# Mutating a minibinder against a Trebonia DUF2236 protein

The target is a DUF2236 domain-containing protein from Trebonia.

Target sequence: MTAGVFPGTGLFQRAAAAFADCIPVDPADDGLFGPGSVTWRVHADLSAPVSGLRSLLLQALHPLAMAGVDQHSHWREDPAARFASTSAYVLTTTYGDKAAARAAAARVRQIHEHVRGTDPVTGKHYEASDPALLIWVHAALVDSALAAADRYGTGLSDADKDRYVAEMTAVAEIIGVPAASFADGGAPANVAELDAYFAAVRPDLATSRSTEDTATYLLGMPDVEPELAEVWQVLAAAAVTSLPDWARAMYQFGEGGPAPDSVPPGRDEVRQVLGILDAVYLGEPGVLEARQRLTLRIRRAEQARAEETSAGQAPAEQTR

Starting binder: MSVIEKAKEVAKKKAKEYLEILKSLGEDEESKKKKEQAEFYLFVFAYQVYGKPPESYEEILNE

Modelled complex:
């Protein structure tokens, strides 16, 4: 194992360690999705850092979700640890076997049992295990992954976008969203339902001081390695640009950041920065080996699907 | 130095290490695995940083 690119314990170094730790060495099965899934493609896309920032900015716009975070976590004391644990959860539920994914979700559900109270902004009671809050956090994550991949990544066909939203219902279910919610339209299972969900939830959204503090931290990110601070500023601008117009309006952001005259970063510039960041990330301890393990599983799955497809196909003319 | 150039220099440090590893290894089975790993990194580095497959790793890293 080679030494890492940076000394110390900055944000990117912690994210790299989470990746190396969470990618299984000898999984019992292919997990919730498998290496042929749209979910693996989306979550491995170079746009993922922008998606992560965008989703956290969206999540902060729900006052009950923010009340839970603000009243029951020490996020202001060690925000980098919160990023690392969130990253580990996403990685484990994406790439881990089914047992690992379910165990990760069970730990989150256990934490949620203790996250309840009264939101001082709205006066409303909240519980983190409430399906309505679980659906909000889930929808913000799913929408952000699609938006970042579409704007800065390889993009997805409309069919693949729908498939991604449908696949991700498995993660929502293990965290406690009832399966019935997807059948009756309370939780989104396709892009049209996702769009409708955001339209329906918008009246419940509001900014607070905690919302503003979260955005200030995310956009400034003091825990980033100094030599990557300007890289982070490009990613933060990309995340703001990728927000829906209504979300930028709620934050009173310009098109590319907090300043009203801010402009969107160029798409090609963002993509180039993301590519370089991937090369830096790949050089961190354990990441190269973990990436190679995933690549092998993808190749094995592609070979198995090719053999299965060839074996299952019958020429149409032969049936007569 | 621009954001992009600063980030490239960070990535180049690791790429140079892998290039030296690639140049130093023999043909035994342990060396084959390390060579494959170094080649994997260098290919990703060249593609992500310069947008093209390498003609020469030495040229890329000395620019």
């Amino acid at each position: 194992m080679t030494a890492g690119v940076f000394p110390g314990t900055g944000l990117f170094q912690r994210a790299a360690a989470a990746f190396a730790d969470c990618i299984p060495v000898d999984p019992a099965d292919d997990g919730l999705f498998g290496p042929g899934s749209v979910t693996w493609r989306v979550h491995a896309d170079l746009s993922a850092p922008v998606s992560g920032l965008r989703s956290l900015l969206l999540q902060a716009l729900h006052p009950l979700a923010m009340a839970g975070v603000d009243q029951h976590s020490h996020w202001r004391e060690d925000p980098a640890a919160r990023f690392a644990s969130t990253s580990a959860y996403v990685l484990t539920t994406t790439y881990g076997d089914k047992a690992a994914a379910r165990a990760a979700a069970a730990r989150v559900r256990q934490i949620h049992e203790h996250v309840r109270g009264t939101d001082p902004v709205t006066g409303k009671h909240y519980e983190a295990s409430d399906p309505a809050l679980l659906i909000w956090v889930h929808a913000a994550l799913v929408d952000s992954a699609l938006a970042a991949a579409d704007r800065y990544g390889t993009g997805l066909s409309d069919a693949d976008k729908d498939r991604y939203v449908a696949e991700m219902t498995a993660v929502a279910e293990i965290i406690g969203v009832p399966a019935a919610s997807f059948a009756d339209g309370g939780a989104p299972a396709n892009v049209a339902e996702l769009d409708a969900y955001f339209a329906a939830v918008r009246p419940d959204l509001a900014t607070s001081r905690s919302t503003e503090d979260t955005a200030t931290y995310l956009l400034g990110m003091p825990d980033v390695e100094p030599e990557l601070a300007e890289v982070w500023q490009v990613l933060a601008a990309a995340a703001v640009t990728s927000l829906p117009d209504w979300a930028r309006a709620m934050y009173q952001f310009g098109e590319g950041g907090p300043a009203p005259d801010s402009v969107p970063p160029g798409r090609d510039e963002v993509r180039q920065v993301l590519g370089i960041l991937d090369a830096v990330y790949l050089g961190e301890p354990g990441v190269l080996e973990a990436r190679q393990r995933l690549t092998l599983r993808i190749r094995r799955a592609e070979q198995a699907r090719a053999e299965e497809t060839s074996a299952g196909q019958a020429p149409a003319e032969q049936t007569r | 130095m621009s954001v992009i150039e600063k980030a490239k220099e960070v990535a180049k440090k690791k790429a140079k290490e892998y290039l030296e590893i690639l140049k130093s290894l023999g043909e035994d089975e342990e060396s084959k695995k390390k060579k494959e790993q170094a080649e994997f990194y260098l290919f990703v580095f060249a593609y992500q940083v310069y947008g093209k497959p390498p003609e020469s790793y030495e040229e890329i890293l000395n620019e």

All structures and outcomes here are computed predictions, untested by experiment.

## Trial 1

What does I4Y/Y41M, one mutation in each binder helix, do to the starting design?

It is predicted to be severely damaging. In the parent (the best design so far), Ile4 touches target Gln272, while Tyr41 hydrogen-bonds to the target's Ala279 backbone and rests against Leu282, Gly283 and Leu288. The variant cannot be placed reliably, and either mutation could be responsible.

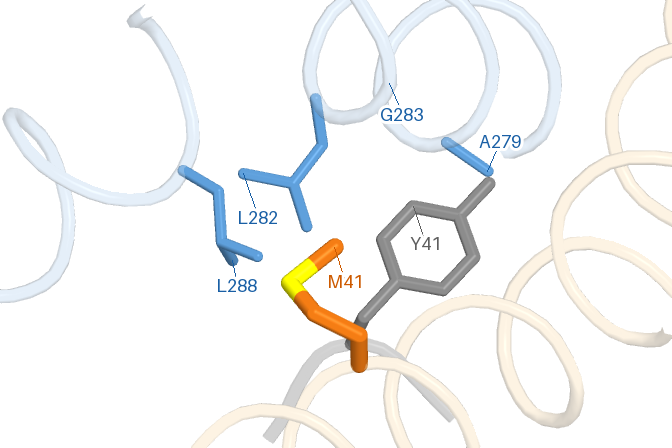
Y41M overlaid on the parent's pose, with the old side chain gray, the new one orange, and target Ala279, Leu282, Gly283 and Leu288 blue. In every panel, a dashed line is a polar contact in that particular model; only those that persist from model to model count as bonds in the text.

## Trial 2

How does E36V in helix 2 fare?

It is predicted to be tolerated, and the parent stays. Glu36 only grazes target Gln292 and valine finds no lasting partner, suggesting a peripheral position.

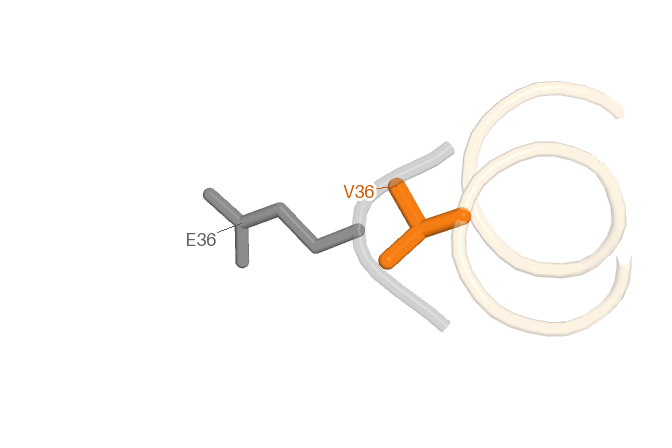
E36V, with no target residue near enough to draw.

## Trial 3

What happens with Y41Q in helix 2?

Predicted affinity is far lower, and no reliable binding mode emerges. Glutamine can donate a hydrogen bond, but probably lacks the reach and broad ring that let tyrosine engage target Ala279 while covering Leu282, Gly283 and Leu288.

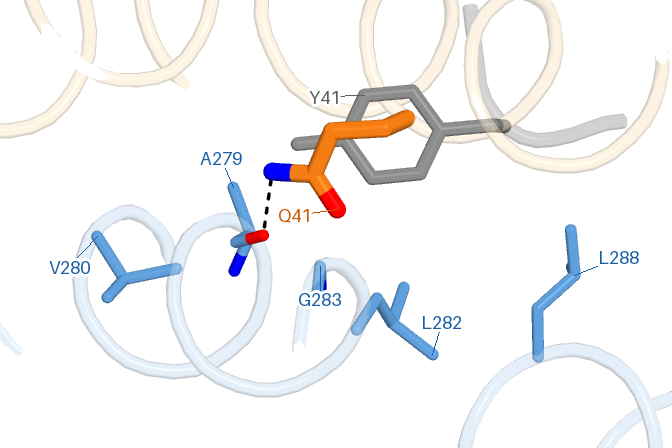
Y41Q with target Ala279, Leu282, Gly283 and Leu288.

## Trial 4

What is the effect of A11Y in helix 1?

The predicted effect is strongly negative. Ala11 lightly brushes target Ala279 and Val280, whereas the tyrosine variant has no dependable placement. A large ring probably cannot fit between the helices.

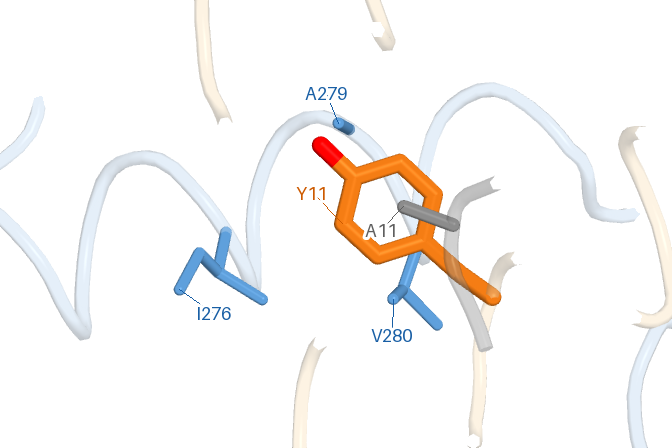
A11Y with target Ile276, Ala279 and Val280.

## Trial 5

How does I4K/F40Y, spanning both helices, compare with the parent?

It is a poorer predicted binder. Lys4 keeps isoleucine's contact with target Gln272 and adds a hydrogen bond. Tyr40, like phenylalanine, lies against target Leu288, Arg291 and Gln292, and binder Ala11 settles onto target Ala279. These contacts do not explain the decline, and neither mutation can be singled out.

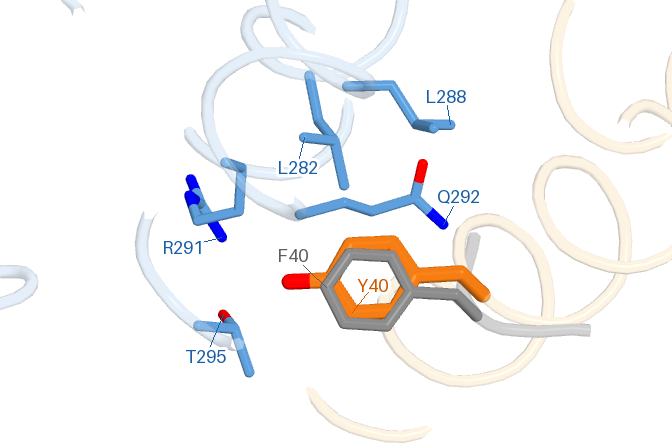
F40Y with target Leu288, Arg291 and Gln292.

## Trial 6

What follows from K8A/A11L in helix 1?

The pair is predicted to be highly damaging, leaving the binding mode uncertain. It removes the Lys8 side chain that lies along target Ile276 and enlarges position 11 beside target Ala279 and Val280. Crowding would agree with A11Y, although losing lysine may also matter.

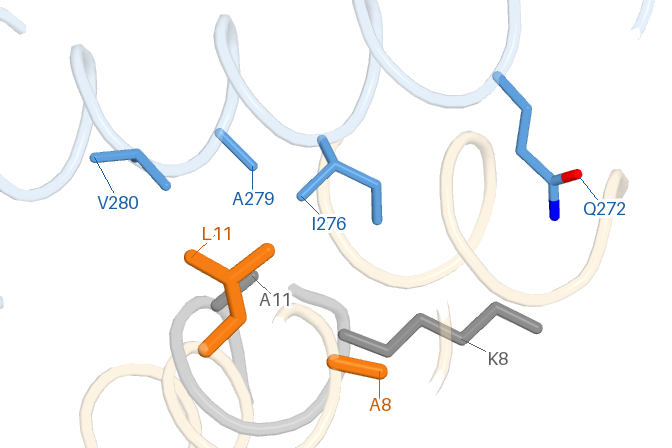
K8A/A11L with target Gln272, Ile276, Ala279 and Val280.

## Trial 7

What does shortening a helix 2 amide with Q48N do?

Predicted affinity is higher, and this variant becomes the parent. Gln48 touches target Leu46 and Gly275 and hydrogen-bonds to Asp278. Asparagine gives up Leu46, keeps the others and adds a hydrogen bond to the Gly275 backbone. The shorter amide seems better placed for the backbone that glycine leaves exposed.

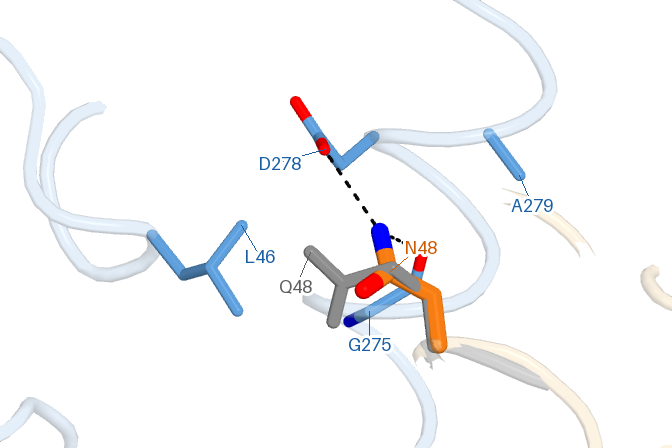
Q48N with target Leu46, Gly275, Asp278 and Ala279.

## Trial 8

How does the binder respond to Y18W in helix 1?

The mutation is predicted to be advantageous and is carried forward. Tyr18 leans on target Leu288; tryptophan also covers Pro285 and hydrogen-bonds to the Gly283 backbone. Its larger ring and NH donor plausibly suit this patch. Elsewhere, binder Lys14 gains a salt bridge to target Glu284, and binder Lys6 nestles against target Glu230.

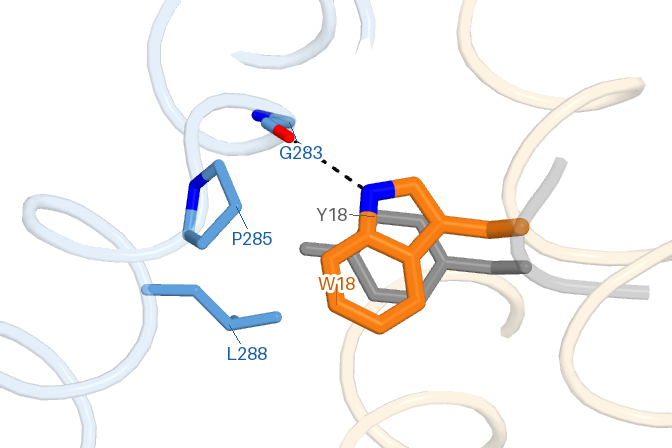
Y18W with target Gly283, Pro285 and Leu288.

## Trial 9

What comes of Q37R in helix 2?

The predicted effect is negative. Arginine retains glutamine's contact with target Leu288 and adds a salt bridge to Glu289. However, binder Trp18, Phe40 and Tyr41 lose contact with target Pro285, Arg291 and Leu288, respectively. The charge pair may not repay the disturbed aromatic packing.

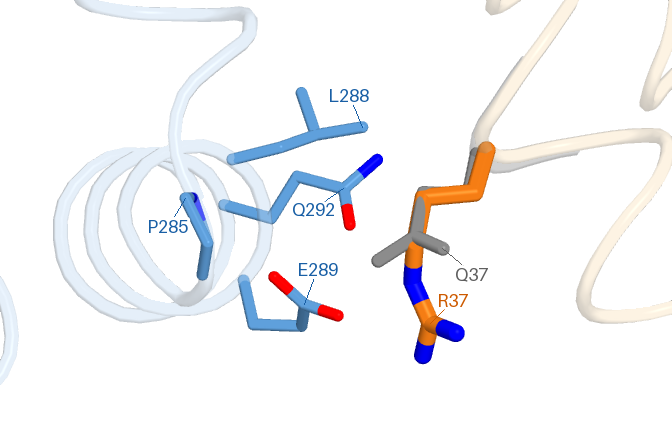
Q37R with target Pro285, Leu288, Glu289 and Gln292.

## Trial 10

How does I4E in helix 1 fare?

It yields a much poorer predicted binder. In this parent, Ile4 touches target Glu269 and Gln272; glutamate keeps only Gln272. Binder Val49 gains a backbone hydrogen bond to target Gln272, while binder Trp18 leaves target Pro285. Repulsion from target Glu269 is a plausible cause of the drop.

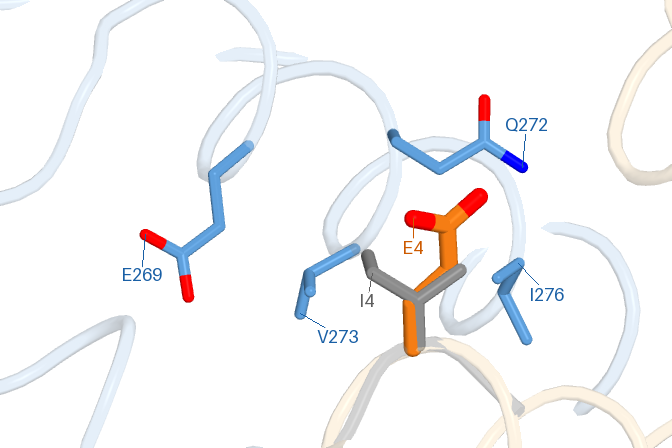
I4E with target Glu269, Gln272, Val273 and Ile276.

## Trial 11

What happens when K6R swaps basic residues in helix 1?

Predicted affinity is lower. Arginine preserves the salt bridge to target Glu230 but loses lysine's close packing against it, and binder Trp18 parts from target Pro285. The fit, in this parent, may be looser.

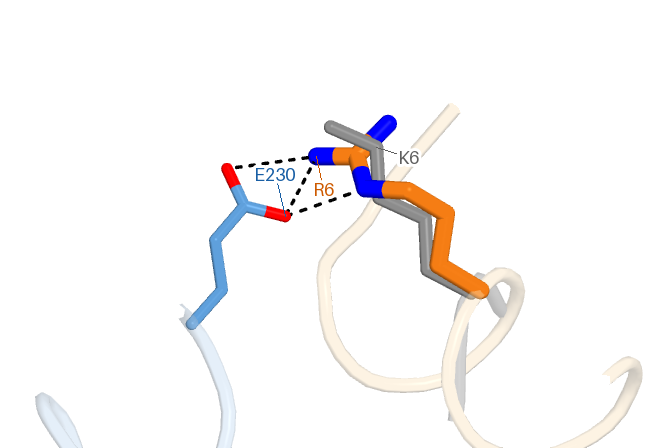
K6R with target Glu230.

## Trial 12

What does E17I in helix 1 change?

The predicted effect is neutral, and the parent is retained. Neither side chain touches the target consistently. Binder Trp18 loses its hydrogen bond to target Gly283 and its contact with Pro285, which cautions against explaining outcomes by those interactions alone.

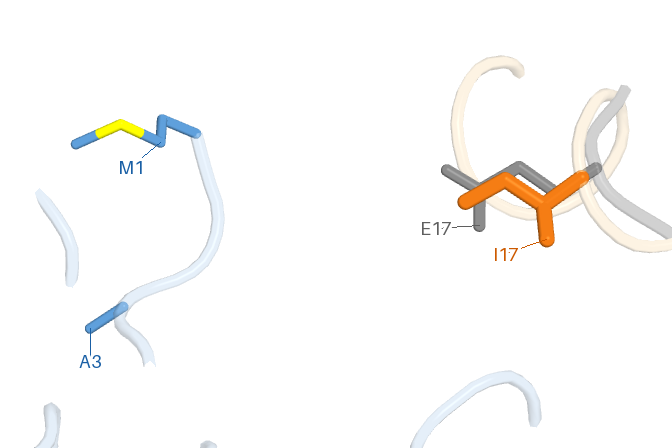
E17I with target Met1 and Ala3.

## Trial 13

How does A7E in helix 1 turn out?

It is predicted to be damaging. Ala7 sits against target Ile276, whereas glutamate meets Leu228. Binder Lys6 and Val10 lose packing with target Glu230 and Glu227, respectively, though binder Phe40 reaches target Thr295. A larger, acidic residue probably suits this nonpolar, glutamate-rimmed patch poorly.

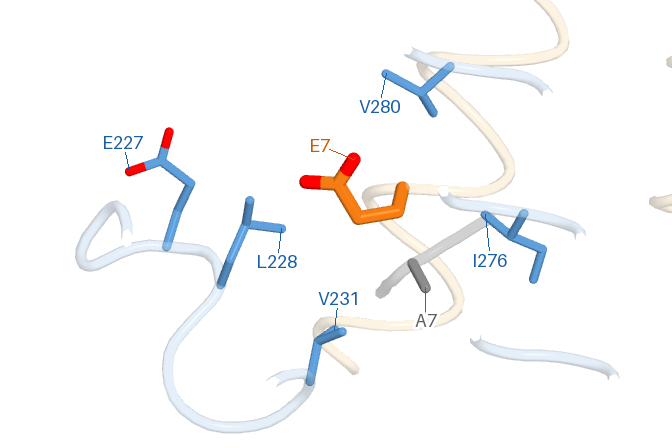
A7E with target Glu227, Leu228, Val231, Ile276 and Val280.

## Trial 14

What is the result of V3K/F43N, one mutation per helix?

The variant is a better predicted binder and becomes the parent. Val3 contacts target Glu230 and Val234; lysine keeps both, adds Val231 and forms a salt bridge with Glu269. Position 43 has no persistent target contact before or after. Binder Ala7 and Phe40 pick up target Val231 and Thr295, while binder Lys6 loses packing with target Glu230. Lys3 offers the more visible explanation, but neither mutation is tested alone.

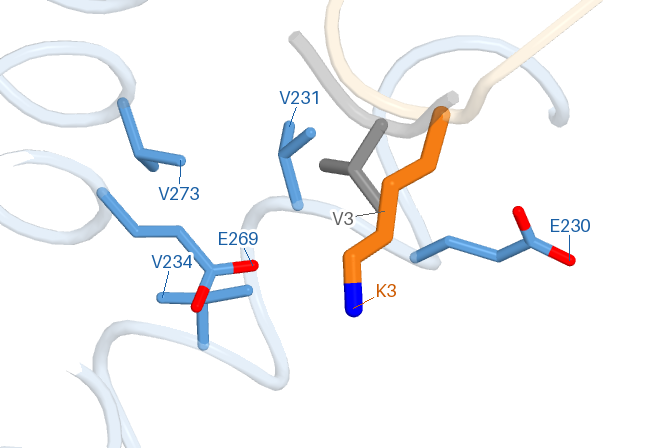
V3K with target Glu230, Val231, Val234 and Glu269.

## Trial 15

What does V10A in helix 1 do?

It lowers predicted affinity. Val10 fits against target Glu227, Leu228 and Val280, while alanine merely skims Glu227 and Val280. Binder Ala7 also loses target Val231. The smaller side chain probably leaves this space underfilled.

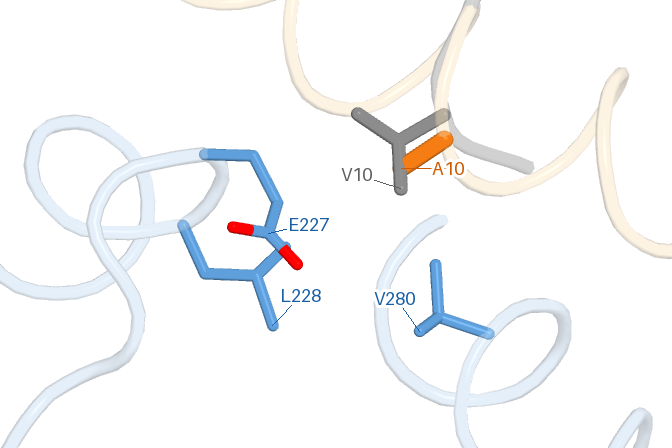
V10A with target Glu227, Leu228 and Val280.

## Trial 16

How does K6R fare now that the parent carries V3K/F43N?

Here it is predicted to be tolerated, and the parent stays. Lys6 now lies against target Glu227; arginine keeps that contact and adds a salt bridge to Glu230, without evident benefit. The contrast with trial 11 suggests that this swap depends on its surroundings.

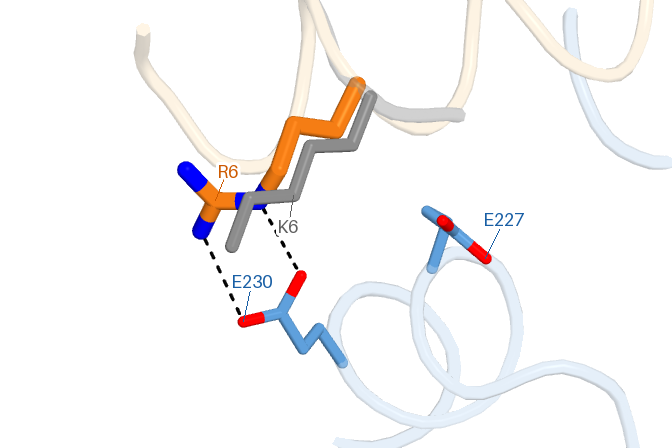
K6R with target Glu227 and Glu230.

## What this target wants from a binder

The best design carries V3K/Y18W/F43N/Q48N. It is a far better predicted binder than the start, with a confidently modelled interface.

Final sequence: MSKIEKAKEVAKKKAKEWLEILKSLGEDEESKKKKEQAEFYLNVFAYNVYGKPPESYEEILNE

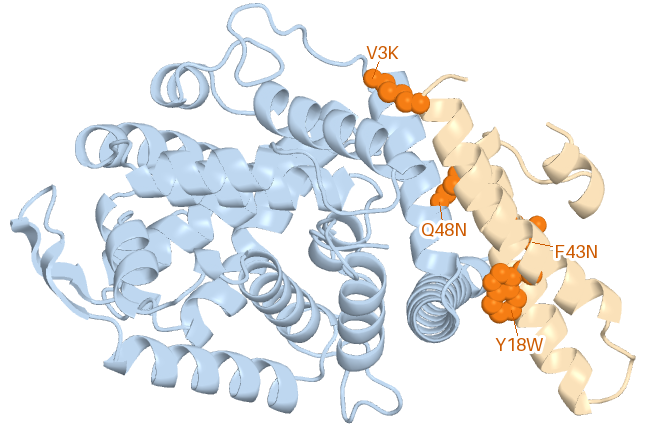
The final complex, with the target pale blue, the binder pale orange and side chains that differ from the start as orange spheres.

The predictions favor aromatic binder residues along the target stretch from Ala279 to Thr295: Trp18, Phe40 and Tyr41 all meet target Leu288, and Trp18 and Tyr41 also hydrogen-bond to the target backbone. At binder position 48, they prefer a short amide linking target Gly275 and Asp278.

Along binder helix 1, they favor alanine at positions 7 and 11 and valine's extra bulk at 10. Binder Lys3 and Lys14 pair with target Glu269 and Glu284, although Lys3's apparent benefit is seen only alongside F43N.

They argue against acidic residues at binder positions 4 and 7, enlarging Ala11, shrinking Val10, replacing Tyr41, and gaining a salt bridge at the expense of aromatic packing.